# Side-chain swaps in a nanobody against an Endozoicomonas TlpA family protein

The starting design is a 124-residue nanobody that sits mostly on surface loops of its target, a TlpA disulfide reductase family protein from Endozoicomonas. Every structure and outcome here is a model's prediction, not an experimental result.

Target: MTDTQGKGVFLKDDKGRWTVINIWAQWCGPCREEIPELNALASDGKIRILGYDFDDSQGKELIKKARNMGIRFPVVTQSPMVLLETRDPQVLPATMIVNPKGKLIEVLYGPQTKESLEDSVRVLMNKVDENG

Starting nanobody: QVQLVESGGGLVQAGDSLRVSCAGSGFRFRKFPMGWFRQAPGKEREFVASISVDGDTDYADSVRGRFTISRDNAESMMYLQMNSLKPEDTAVYYCAAFLLVLHGGRLTYEPVYWGQGTQVTVSS

The predicted pose of the binder on its target:
Amino acid sequence: MTDTQGKGVFLKDDKGRWTVINIWAQWCGPCREEIPELNALASDGKIRILGYDFDDSQGKELIKKARNMGIRFPVVTQSPMVLLETRDPQVLPATMIVNPKGKLIEVLYGPQTKESLEDSVRVLMNKVDENG
Amino acid sequence: QVQLVESGGGLVQAGDSLRVSCAGSGFRFRKFPMGWFRQAPGKEREFVASISVDGDTDYADSVRGRFTISRDNAESMMYLQMNSLKPEDTAVYYCAAFLLVLHGGRLTYEPVYWGQGTQVTVSS
């Protein structure tokens, strides 16, 4: 898939990072409230953060919405739900946690914080290590 | 451009049936739960009925058993069959697209797109 700048984005990450995909909409108040936490997490560079507009907007409209939301992490233009073969979320905010091999591991609902996502990823990383 | 357009309103007698329709365009209709709301003169807009993406329905107590909501995703249409109409059902009927939002442990629906409404008048 690609981001709003046309840059290629792959769910599998060659740097071995876990990926958090934020499903948002401009009409969703708590989606807006969590964006600063996601920006802070993205700036650490340890966990990859991607955004996707639930309304499936494209082009200049998508760029404007993302700016108005205050998003400072890449926003993808193709549905991660389609690529991950999962249904569209029925509740927003929705957060999808993807491992470095590009596999969907967990979906969280409701606003997240930097700490809650760091904890969720850490727990999931430990489960993978224990199993193999 | 997103549009929701209602049709099928009119003047009927108490006890009659009427079907109103909502046509959606400019968005992915099947992706959204849909609903009907109504507003009587001098009153607040109130919930009437909803239908999920999977076809699950819910109704206001005042219309339960008399009204039936349905959808046709292939045609991007939603319908409200209104039976045993009462003068109290007189209102402008609006269709809406919405989604649930979770905030502070509470689920609320957010009406995201609205139609312009169709008038239903039930005379006694």

Numbering runs sequentially along each chain, without an antibody scheme. CDR3 supplies most of the contacts, lying across the target's W27, P30, F54 and Q90 to L92, with the backbones of its L100 and L102 hydrogen-bonded to that of target L92. From CDR1, R28 and K31 form salt bridges with target D56, and F32 rests on target F54. In CDR2, the binder's D54 pairs with target R87.

1. The first candidate is H103F in CDR3, where the histidine lies against target P30 and hydrogen-bonds to target E33. In summary, the prediction is a large setback, and the starting design remains the current lead. The variant cannot be placed reliably, so there are no new contacts to inspect. A wholly nonpolar ring may suit this spot poorly.

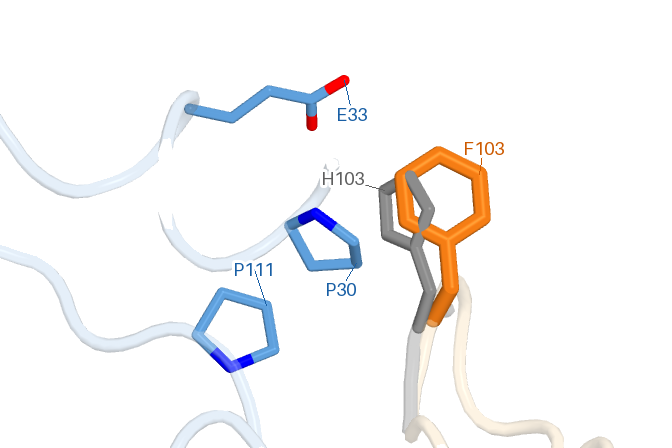
H103F beside target P30, E33 and P111, with the old side chain gray, the new one orange and target residues blue. Throughout, dashed lines are the polar contacts of just the one model drawn; the text goes by what most predictions agree on, which may be fewer bonds.

2. V53L lengthens a CDR2 valine that only grazes target R87 and Q90. With this swap, predicted affinity falls sharply, and valine stays. No convincing binding mode emerges. Leucine might crowd the site or disturb CDR2, but such light contacts do not explain the loss.

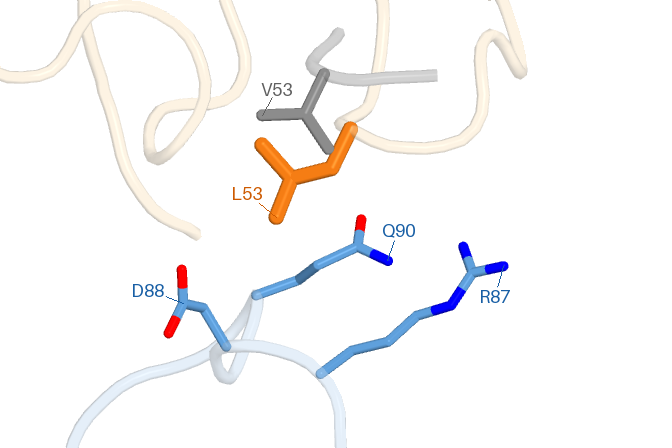
V53L with target R87, D88 and Q90.

3. V101I adds a carbon to a CDR3 side chain resting on target P30. Carrying it, the modelled complex appears more stable than the current lead, and the swap is kept. Isoleucine retains P30 and also reaches target C28 and L92, probably filling space that valine leaves open. Elsewhere, binder Y113 now leans on target W27 and hydrogen-bonds to W27 and D55.

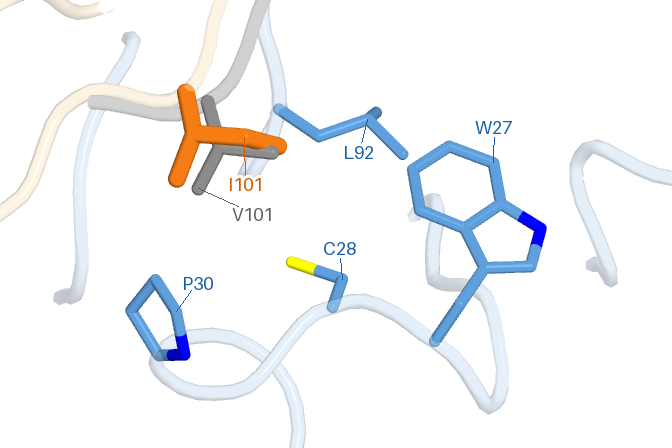
V101I with target W27, C28, P30 and L92.

4. L99S puts a small polar residue in place of a CDR3 leucine that touches target W27, F54, Q90 and L92. The computed verdict is a neutral change, so the lead keeps leucine. Serine contacts only W27, which suggests that leucine's other contacts bring little net benefit.

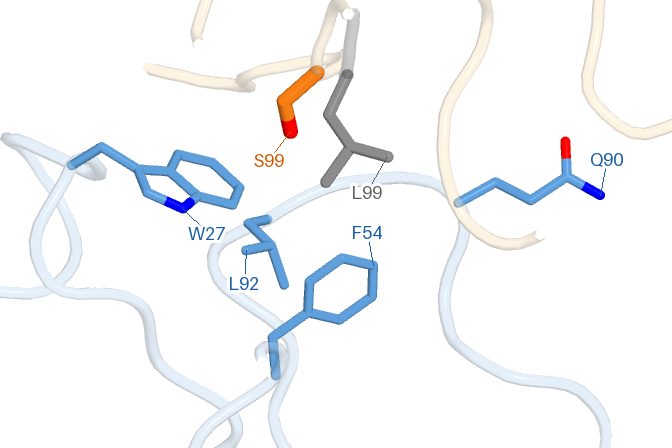
L99S with target W27, F54, Q90 and L92.

5. F32I replaces the CDR1 ring that, in the current lead, sits against target W27 and F54. Predicted affinity drops steeply, and the swap is discarded. The model finds no dependable placement for this nanobody. Isoleucine is still hydrophobic, but its branched shape may be a poor substitute for a flat ring beside two aromatics.

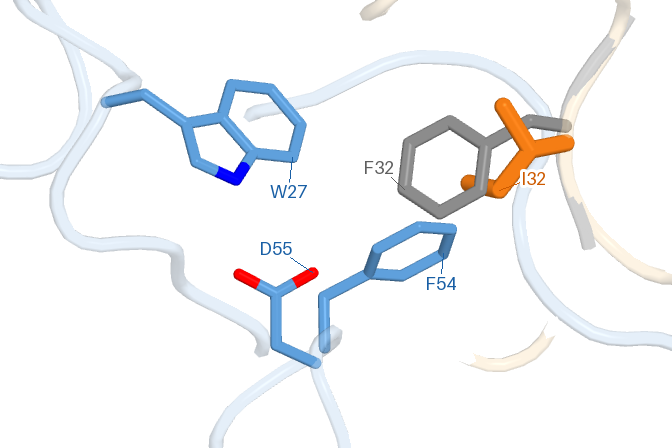
F32I, with the variant laid onto the earlier design's pose, beside target W27, F54 and D55.

6. L102S changes a CDR3 leucine whose side chain meets target Y109 and G110 while its backbone bonds to target L92. The predicted complex looks more stable than the current lead, and L102S joins V101I. Serine keeps the backbone bond and gives up the packing. Binder I101 also loses target L92, binder L107 loses target V91, and binder H103 no longer bonds to target E33, so that bond seems dispensable. These losses do not explain the gain, though serine may suit the loop's shape or solvent exposure better.

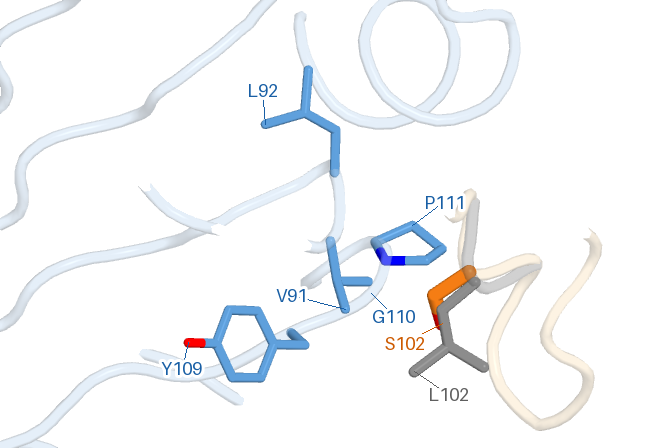
L102S with target V91, L92, Y109, G110 and P111.

7. K31Y removes a CDR1 lysine that now forms salt bridges with target D56 and D88, lies against F54 and D88, and hydrogen-bonds to the F54 backbone. The result is a major predicted setback, and lysine is retained. The nanobody shifts, and tyrosine merely brushes target Q90. Binder R28 loses target D56, and binder F32 loses target W27. A neutral ring presumably cannot replace a positive charge between two aspartates.

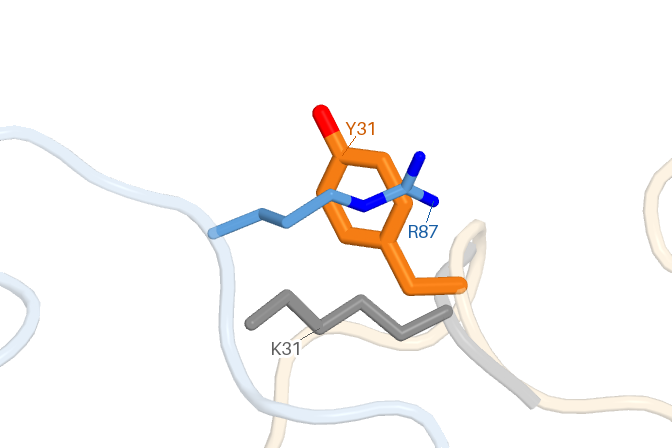
K31Y, with the old binder laid onto the new pose, near target R87.

8. F32L puts leucine where the CDR1 phenylalanine meets target W27 and F54. Expected affinity falls far below that of the lead, which stands. As with isoleucine, no trustworthy pose results, strengthening the inference that hydrophobicity alone is not enough here.

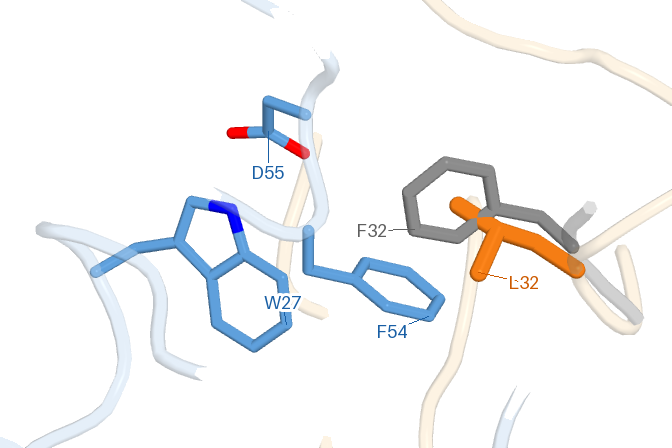
F32L with target W27, F54 and D55.

9. I101A trims the CDR3 isoleucine lying on target C28 and P30 to a methyl group. The computed complex appears much less stable than the current lead, so isoleucine stays. The variant's position is too uncertain to read contacts from. Taken with V101I, the result suggests that this site rewards nonpolar bulk.

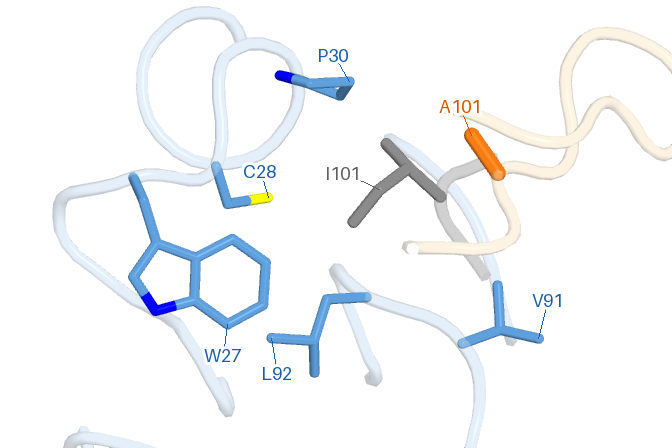
I101A with target W27, C28, P30, V91 and L92.

10. Y113A removes a tyrosine at the end of CDR3 that hydrogen-bonds to target W27 and D55. This is a predicted setback, and it is not carried forward. Alanine makes no consistent contact with the target. Binder I101 picks up target W27, but apparently that does not make up for the tyrosine's contacts or its support of the loop.

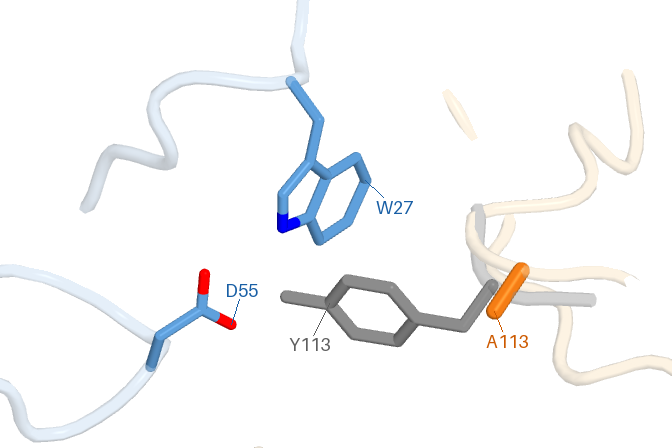
Y113A with target W27 and D55.

11. K31H exchanges the CDR1 lysine that engages target F54, D56 and D88 for histidine. Modelled affinity falls a long way, and the lead is unchanged. Histidine finds no lasting partner, and again binder R28 parts from target D56 and binder F32 from target W27. Being shorter and mostly uncharged, histidine probably cannot bridge the aspartates and hold CDR1 in place.

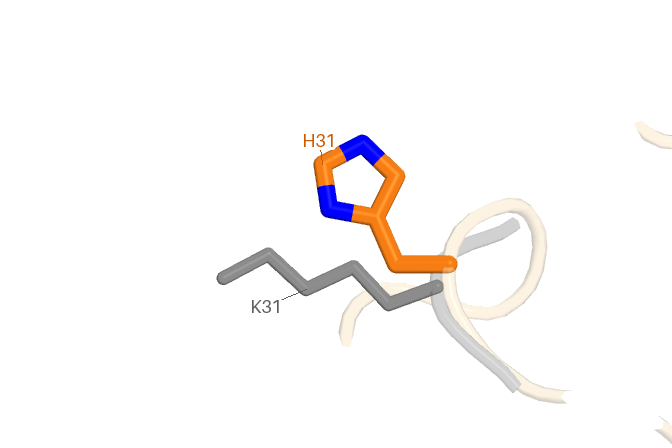
K31H, with the old binder laid onto the new pose and no target residue close enough to draw.

12. L99F places a ring where the CDR3 leucine touches target W27, F54, Q90 and L92. With it, the predicted complex appears more stable than the current lead, and the swap is adopted. Phenylalanine keeps those partners and adds target V91. Binder I101 gains target W27, while binder Y113 loses its hydrogen bonds to target W27 and D55. Since serine and leucine fare alike, the benefit may come specifically from a broad ring among aromatic neighbours.

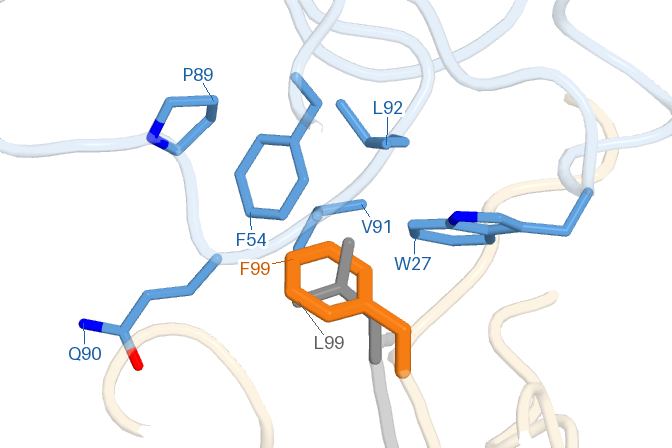
L99F with target W27, F54, P89, Q90, V91 and L92.

13. L100Y alters the next CDR3 residue, which rests on target V91 and pairs backbone to backbone with target L92. Predicted affinity declines, so leucine remains. Tyrosine keeps both interactions, while binder L107 regains target V91 and binder Y113 regains target W27. The contacts do not account for the decline, though a rigid, bulky ring may be awkward here.

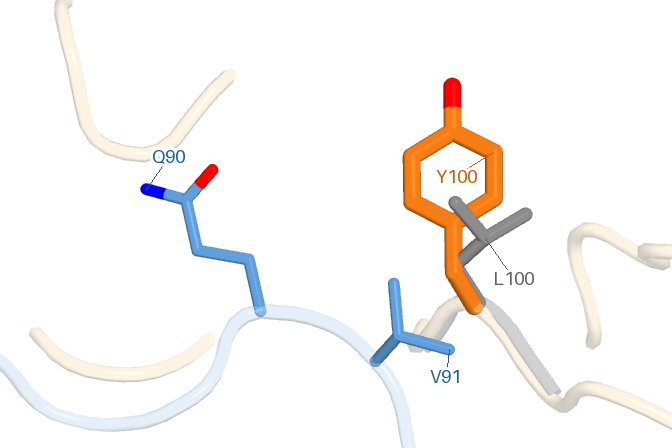
L100Y with target Q90 and V91.

14. L100M puts methionine in place of that same leucine, beside target V91 and L92. The modelled complex appears about as stable as the current lead, which is retained. Methionine preserves both the V91 contact and the L92 backbone bond, so a flexible nonpolar chain of similar size seems to do the same job.

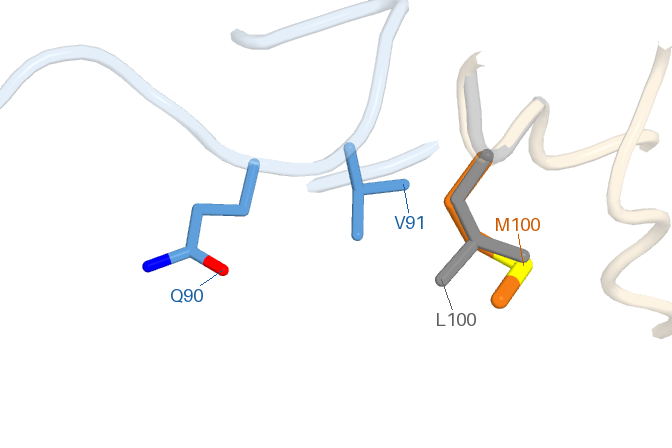
L100M with target Q90 and V91.

15. F32S substitutes serine for the CDR1 ring against target W27 and F54. The prediction is a severe setback, and phenylalanine stays. Serine has no persistent target contact, binder R28 loses target D56, and binder K31 loses its bond to the target F54 backbone. Binder Y113 gains contacts with target W27 and D55 without rescuing the design. The ring likely helps seat its CDR1 neighbours.

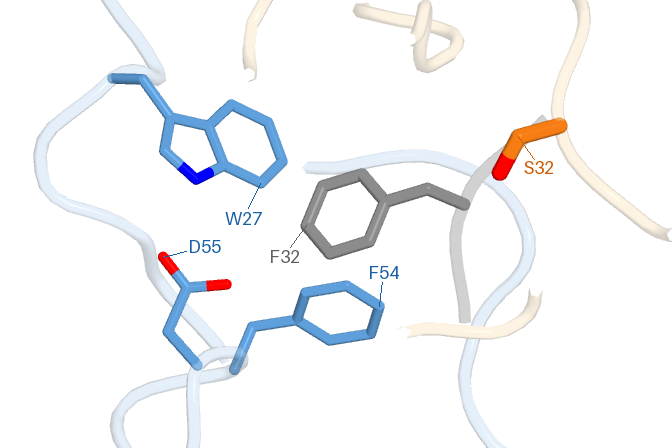
F32S with target W27, F54 and D55.

The best design carries V101I, L102S and L99F. It is predicted to be far better than the start, and its interface is modelled with confidence.

Final nanobody: QVQLVESGGGLVQAGDSLRVSCAGSGFRFRKFPMGWFRQAPGKEREFVASISVDGDTDYADSVRGRFTISRDNAESMMYLQMNSLKPEDTAVYYCAAFFLISHGGRLTYEPVYWGQGTQVTVSS

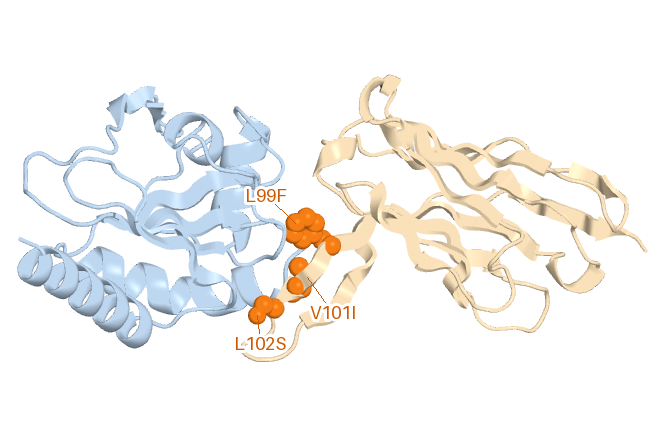
The whole final complex, with the target pale blue, the binder pale orange and side chains that differ from the start as orange spheres.

For this target, the predictions favor a binder that pairs with the charged loop residues and brings rings to the aromatic ones. In CDR1, that means long, positive side chains, with R28 at target D56 and K31 between target D56 and D88. In CDR2, D54 keeps its salt bridge to target R87, although neither it nor R28 is tested by a swap. Target W27 and F54 are best met by phenylalanines at binder positions 32 and 99, of which 99 is much more forgiving.

Along CDR3, the favored pattern is a medium nonpolar residue at 100 against target V91, isoleucine at 101 over target W27, C28 and P30, serine rather than leucine at 102, and histidine at 103 on target P30. The backbones of 100 and 102 stay bonded to target L92. The predictions argue against aliphatic or small polar residues at binder position 32, tyrosine or histidine at 31, alanine at 101 or 113, tyrosine at 100, phenylalanine at 103 and leucine at 53.